User: The target is a SET domain-containing protein-lysine N-methyltransferase from an unclassified Mesorhizobium, and the binder is a 67-residue minibinder.

Target sequence: MMVDRIFDRSNAVYVKNVPGKGRGVFANVPFKIGDLIECAPTWGFDDVAGSLIDNTGLFEYYFVRHRRKREIDHNTGYVVFGFIAIVNHSLNPNAKIIWSDHDSGAWASIVATRDIKVDEEITHHYTNVSAYPPHIKFIE

Starting design: SDRFEGLTPAVRAFLRELIHEVTVPPADLIREAIEELSGEELQQAADWLRENNQAMYELFMKILGEQ

Modelled complex:
């Protein structure tokens, strides 16, 4: 019985609550290194919208692109309309996020960086404040 | 109530990037910020990180001391 699983339209991934961790995105099919897991459209927002969003729960879910890109398009951040926004960070991830730009706007993709088995959680590199790397030793 | 209350736009943009940019290593983002933020703005960023993420504060201060 697949209680508490919500599948995507292609049936390739599912969402499940992980006790003590919140929701996670999991493989429902095997992925090989280099496989596209999802390509999702985004909504870019400016600093006015961002200042409001930063005081909401959406703060935990939006993405930012590197400063040089923001200087060109003036988007402070992006809401990703896909499972990518729910994918957890890991110190040992099995996927990565890639941006692409089209006439239809910015798109975010998540691509396997190693083989992923069915029921394995999909994770990506973390830059979130709560998921930063373990202790960094400072040499004195 | 504002998560970034009292911070300049440049410091806010840096902190948003440090938190939400998932393709660039944090150390590289910090090195860029050190070259572009004022001393007062670097202090604002340091203070915010000390209150909100001790591990990133330590990385920030390490890289700042190398400059």

How does this design sit on the target?

Expert: All structures and binding effects here come from computation, not experiment. The binder lies against the target mainly through its first helix and the flanking loops. Its Arg3, Phe4 and Ile19 rest on target Phe59, while its Arg12 and Arg16 form salt bridges with target Asp47, and Arg16 also with Asp54. Binder His20, Glu21 and Val22 follow a target loop around Phe63 and Val64. Binder Glu17 and Glu36 pair with target Arg70 and Arg67, respectively.

User: Call the leading design at any point the parent. What happens when the binder takes p.Arg3Ser with p.Ala55Val?

Expert: The variant ranks worse. In the parent, Arg3 hydrogen-bonds with target Asp54 and Asn55 and lies against Phe59, while Ala55 has no consistent partner. The variant cannot be placed reliably. Serine may be too short to replace arginine, but this pair does not separate the swaps.

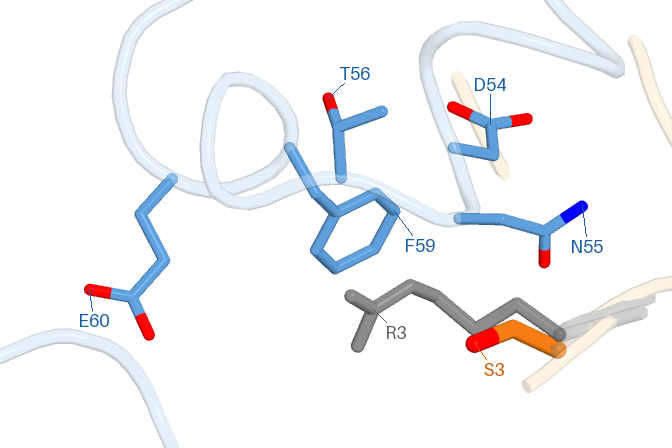
The p.Arg3Ser swap, with the old side chain gray, the new one orange, and target residues including Asp54, Asn55 and Phe59 blue. In every panel, a dashed line is a polar contact in that particular model; some don't hold up in repeat predictions, and the text doesn't count them.

User: What about p.Arg3Tyr alone?

Expert: Predicted affinity is lower, and the binding pose is again uncertain. Tyrosine offers bulk but no charge. With neither replacement faring well, arginine's flexible reach and positive tip probably suit the area around target Asp54.

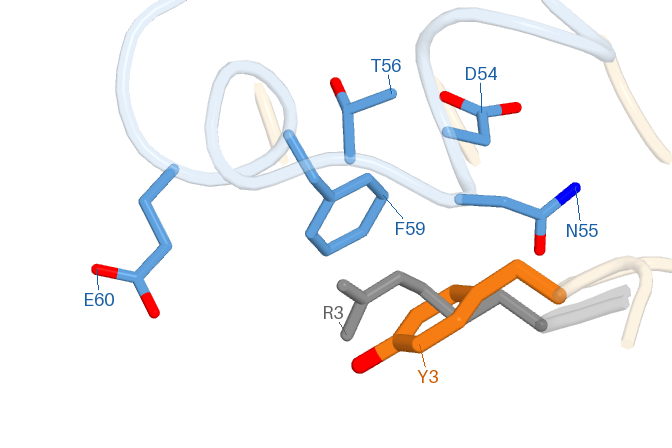
The p.Arg3Tyr swap near target Asp54, Asn55 and Phe59.

User: How does p.Leu18Ala fare?

Expert: It ranks about the same. Neither leucine nor alanine here, in the binder's first helix, touches the target consistently. Binder Arg3 and Arg12 gain hydrogen bonds to target Thr56 and Ser51 without an evident payoff. The starting design remains the parent.

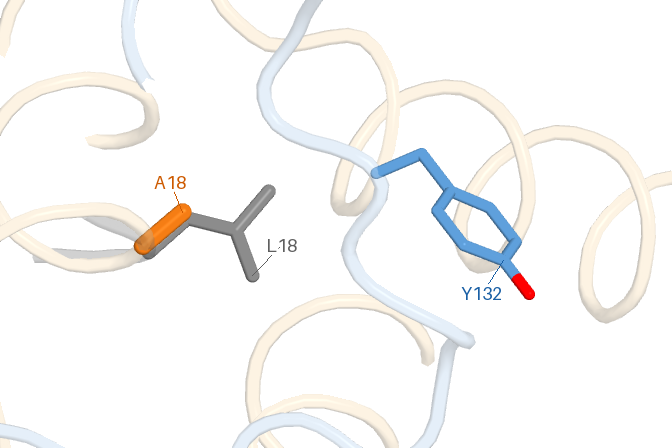
The p.Leu18Ala swap, shown with target Tyr132.

User: And p.Val22Pro?

Expert: This swap is predicted to improve binding. In the loop after the first helix, valine contacts target Phe63, Ile97 and His124; proline keeps Phe63 and Ile97. Binder Glu21 gives up target His66 but hydrogen-bonds to Trp99, which binder Thr23 now touches too. Proline may stiffen the loop while still presenting a nonpolar surface. The variant becomes the parent.

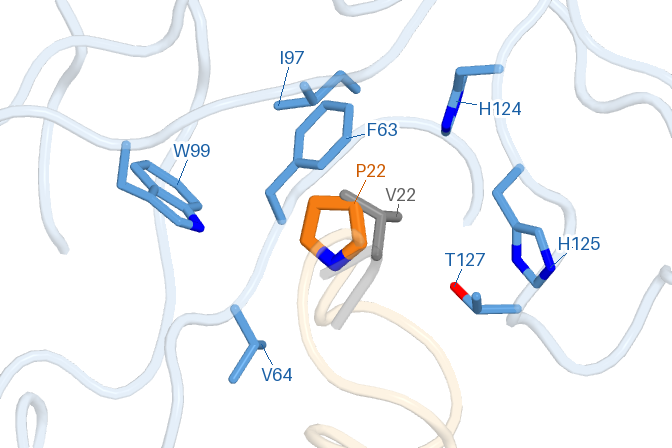
The p.Val22Pro swap among target Phe63, Ile97, Trp99 and His124.

User: What comes of p.His20Phe with p.Asn52Tyr?

Expert: The pair ranks far worse, and no dependable pose emerges. The parent's His20 nestles among target Phe59, Tyr62, Phe63 and Val64, hydrogen-bonding to the backbone of Tyr62 and, through its own backbone, to Val64. Phenylalanine lacks histidine's polar ring atoms. Binder Asn52 has no regular contact, making His20 the likelier cause, though it is not isolated.

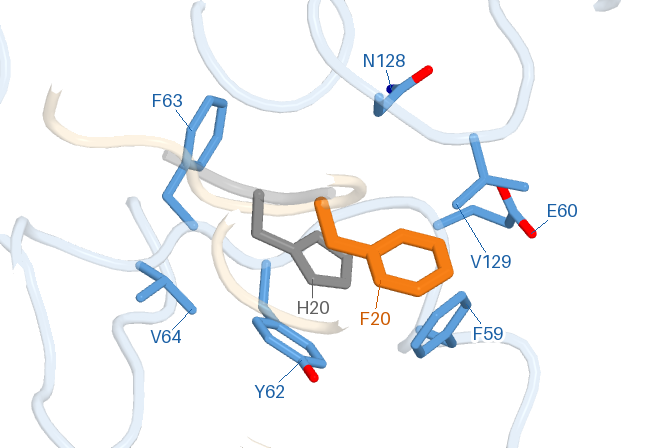
The p.His20Phe swap near target Phe59, Tyr62, Phe63 and Val64, with the variant laid onto the parent's pose.

User: What do p.Ser1Asp and p.Arg16Asn do together?

Expert: They are predicted to impair binding. Arg16 bridges target Asp47 and Asp54, whereas the shorter, neutral asparagine only hydrogen-bonds to Tyr62. Ser1 grazes target Asn55, and Asp1 bonds to it through the backbone. The binder shifts: its Arg12 trades Asp47 for Asp54, its Asp2 nears the like-charged Asp54, and its Ile19 leaves Phe59. Making the binder more negative beside this acidic patch plausibly hurts.

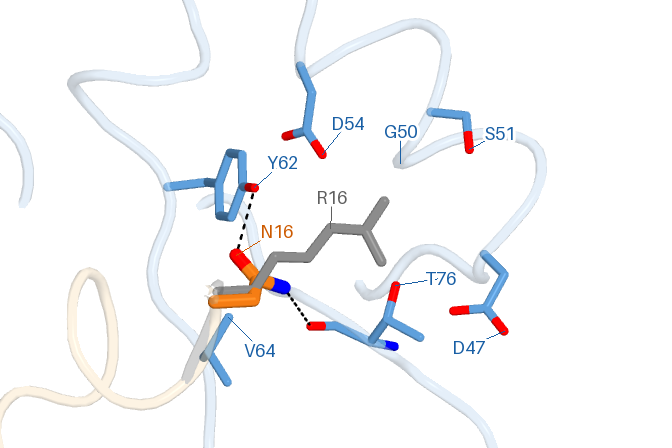
The p.Arg16Asn swap near target Asp47, Asp54, Tyr62 and Thr76.

User: How about p.Glu17Ser with p.Glu51Tyr?

Expert: This variant ranks worse. Glu17 lies against target Val64 and His66, hydrogen-bonds to the Arg67 backbone and forms a salt bridge with Arg70. Serine merely brushes Val64, and the binder's contacts with target Trp99 also go. Binder position 51 has no stable partner either way, so the lost reach and charge at 17 are the likelier explanation.

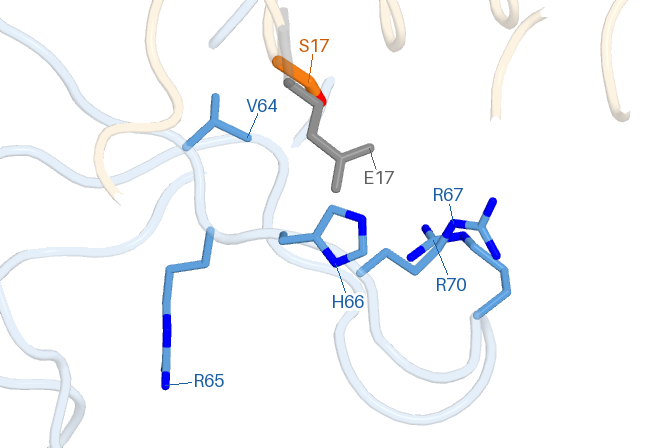
The p.Glu17Ser swap near target Val64, His66, Arg67 and Arg70.

User: And p.Glu17Met with p.Val24Gly?

Expert: Predicted affinity is far lower, with no trustworthy placement. Methionine has the length of glutamate but cannot form its salt bridge. Glycine removes the side chain that rests on target His66 and may loosen the binder's loop. Either swap could contribute.

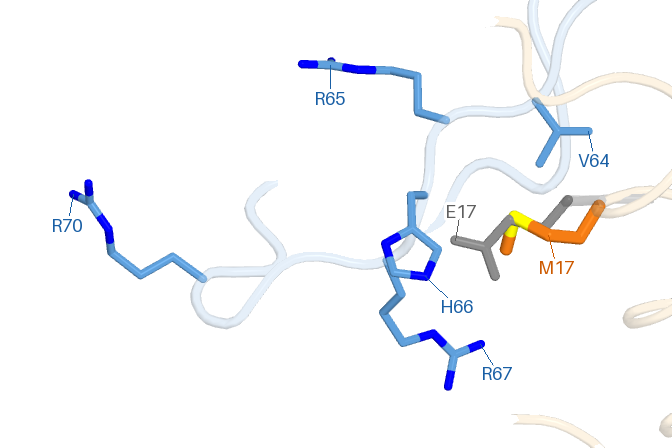
The p.Glu17Met swap near target Val64, His66, Arg67 and Arg70.

User: What is the result of p.Arg12Gly with p.Ala55Arg?

Expert: It ranks worse. Glycine loses Arg12's salt bridge to target Asp47, and binder Arg16 loses that partner as well. In the fourth helix, Arg55 reaches target Tyr132, which alanine does not, and binder Met56 meets target Asn128. These gains apparently fail to offset the lost charge pairs, and glycine may also weaken the first helix.

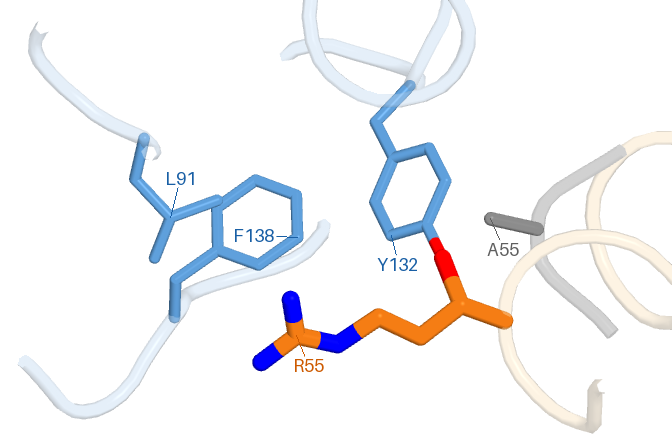
The p.Ala55Arg swap near target Leu91, Tyr132 and Phe138.

User: What about p.His20Tyr with p.Asn53Ile?

Expert: Binding is predicted to be impaired. Tyrosine still touches target Phe59, Tyr62 and Val64 and bonds to the Phe59 backbone, but loses Phe63 and histidine's backbone bonds to Tyr62 and Val64. Ile53 drops asparagine's contact with target Val129. The pose moves, taking binder Ile19 off Phe59 and Glu21 off Val64. Both larger rings tried at 20 may fit less well than histidine, though each comes with another swap.

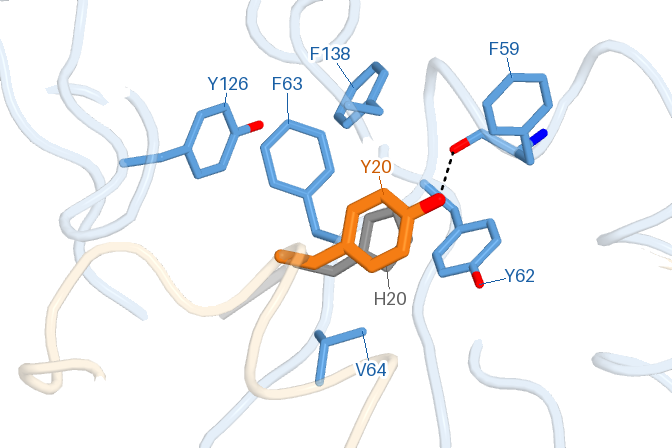
The p.His20Tyr swap among target Phe59, Tyr62, Phe63 and Val64.

User: How do p.Arg16Tyr and p.Glu21Met turn out?

Expert: The variant ranks far worse and cannot be positioned with confidence. Tyrosine cannot reproduce Arg16's salt bridges to target Asp47 and Asp54. Methionine replaces a glutamate that lies along target Val64 and Arg65 and hydrogen-bonds to Trp99. Both lost charges may matter, in unknown proportions.

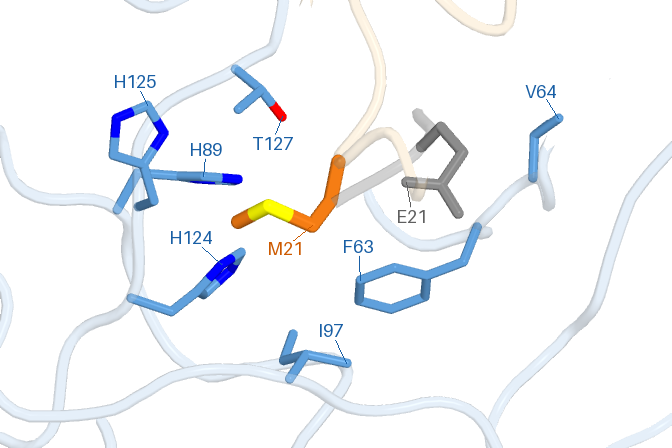
The p.Glu21Met swap near target Phe63, Val64 and His124, with the variant laid onto the parent's pose.

User: And p.Thr23Asn with p.Met56Leu?

Expert: Predicted affinity is higher. Thr23 leans on target Ile97 and Trp99, whereas asparagine hydrogen-bonds to the Ile97 backbone, plausibly securing the binder's loop to that strand. Binder Arg16 and Pro22 gain hydrogen bonds to target Thr76 and His125, while Glu21 loses Trp99. Neither residue at 56 makes steady contact in this comparison, but an indirect effect is possible. Both swaps carry forward.

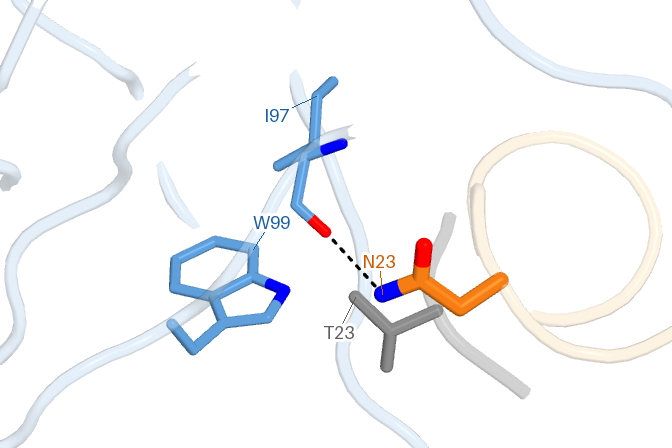
The p.Thr23Asn swap beside target Ile97 and Trp99.

User: What happens with p.Ala13Glu and p.Val24Thr?

Expert: Together they rank better. Ala13 only skims target Arg70; glutamate forms a salt bridge with it and a hydrogen bond to Thr76, despite approaching the like-charged Asp47. Thr24 touches target His66 more lightly than valine does. Binder Ile19 gains a backbone bond to target Tyr126, while Glu32 loses His66 and Pro22 loses His125. The new charge pair may explain the gain, though it is not tested alone. This is the new parent.

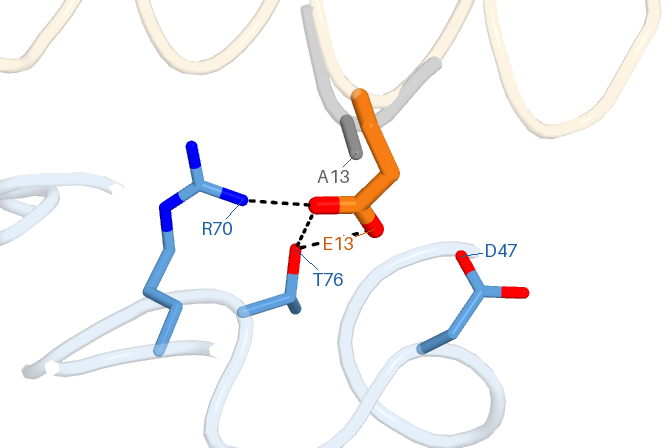
The p.Ala13Glu swap near target Asp47, Arg70 and Thr76.

User: What does p.Ala55Glu do?

Expert: Predicted affinity is essentially unchanged. Alanine has no lasting contact, and glutamate just grazes target Ser130. Binder Glu17 gains contact with target Arg70, while Ile19 loses its bond to Tyr126. The swap is not kept.

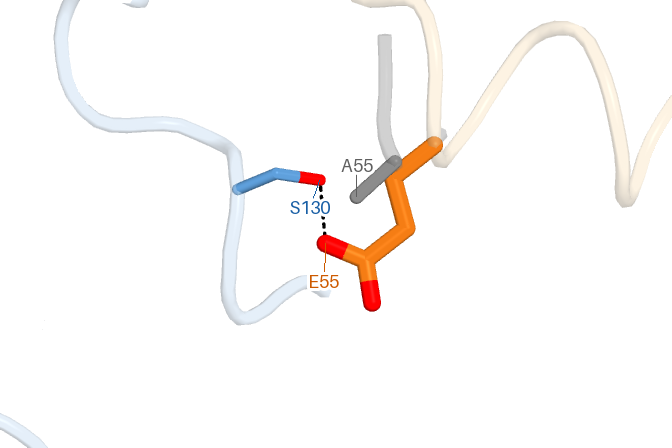
The p.Ala55Glu swap beside target Ser130.

User: How about p.Glu21His with p.Ala55Val?

Expert: They are predicted to impair binding greatly. Glu21 runs along target Val64, Arg65 and His66, but histidine contacts Phe63 and His124 instead. Binder Pro22 loses target Ile97, and Ile19 loses Tyr126. Val55 only brushes target Ser130 and Tyr132, so the rearranged loop seems the likelier cause.

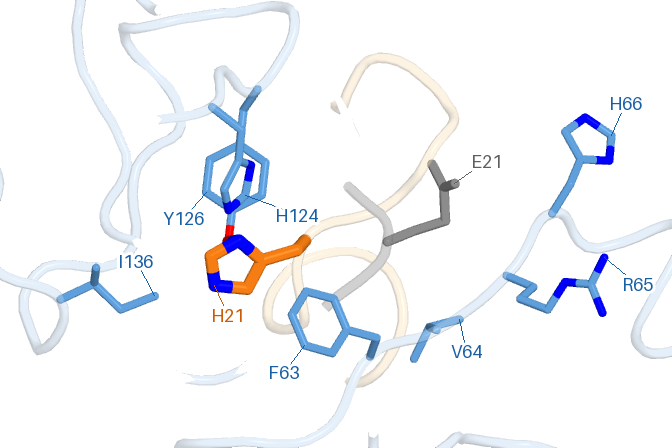
The p.Glu21His swap near target Phe63, Val64, Arg65, His66 and His124.

User: And p.Glu21Lys by itself?

Expert: It ranks far worse. Lysine keeps only a faint touch on target Val64, and binder Ile19 again loses Tyr126. This isolates position 21. Methionine, histidine and lysine all lack glutamate's negative charge, which may suit the surroundings of target Arg65, although no salt bridge appears there.

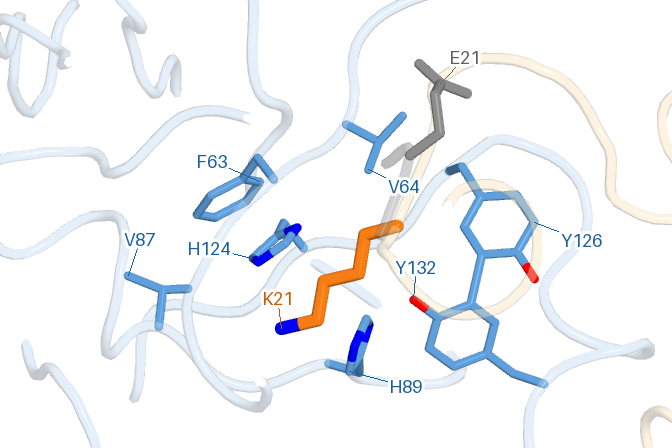
The p.Glu21Lys swap near target Phe63, Val64 and His124.

User: What comes of p.Pro26Gln with p.Asn53Ser?

Expert: The pair is predicted to improve binding. In the second helix, Pro26 contacts target Thr127 and Asn128, whereas glutamine reaches Tyr132. Position 53 has no consistent partner before or after. Binder Arg16 gains target Tyr62, and Glu17 gains His66 and Arg67, but the Glu17 bridge to Arg70, the Glu32 bridge to Arg67 and the Ile19 bond to Tyr126 disappear. These mixed changes do not clearly explain the gain. Both swaps are kept.

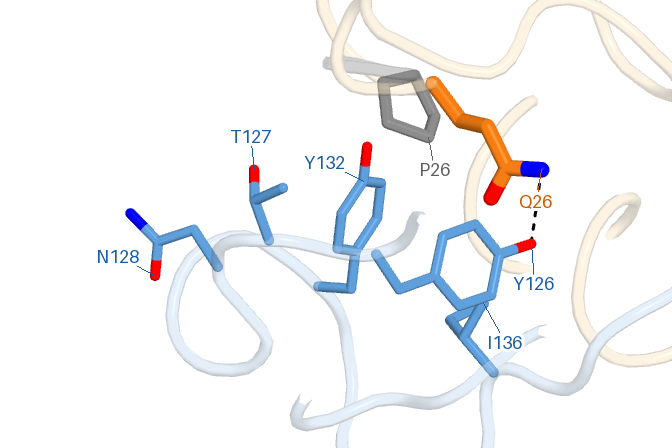
The p.Pro26Gln swap near target Thr127, Asn128 and Tyr132.

User: Which design is best overall?

Expert: That last variant, which ranks far better than the start and has a confidently predicted interface. It carries p.Ala13Glu, p.Val22Pro, p.Thr23Asn, p.Val24Thr, p.Pro26Gln, p.Asn53Ser and p.Met56Leu.

Final design: SDRFEGLTPAVREFLRELIHEPNTPQADLIREAIEELSGEELQQAADWLRENSQALYELFMKILGEQ

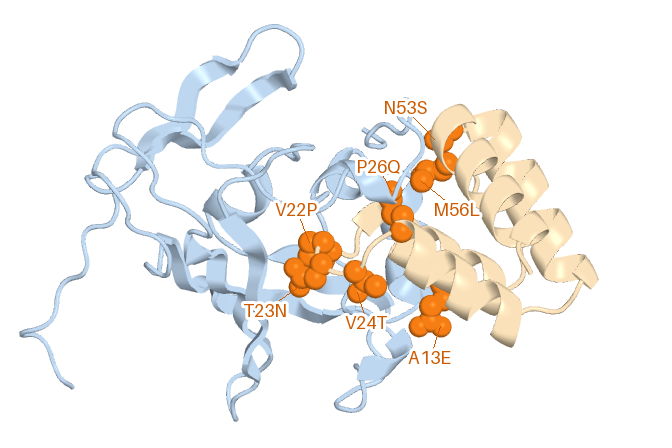
The whole final complex, with the target pale blue, the binder pale orange, and side chains that differ from the start as orange spheres.

User: So what does this target want from a binder?

Expert: The predictions favor matching charges on either side of a snug center. Binder arginines at 12 and 16 meet the target's acidic Asp47 and Asp54 patch, with Arg3 bonding alongside. Binder glutamates at 13, 17, 32, 35 and 36 face target Arg67, Arg68 and Arg70. Nonpolar Phe4 and Ile19 cover target Phe59, while binder His20 and Glu21 follow the loop around target Val64.

In the binder's adjoining loop, the predictions favor proline at 22 against target Phe63 and Ile97, and asparagine at 23 for the Ile97 backbone. Asn23, Glu13 and Gln26, which meets target Tyr132, each arrive with a second swap, so their individual value is uncertain. Alanine at 18 and glutamate at 55 make little predicted difference.

The clearest things to avoid are lysine at 21 and tyrosine at 3, each tested alone. Paired swaps also argue against larger rings at 20 and against removing the charges at 12, 16, 17 or 21.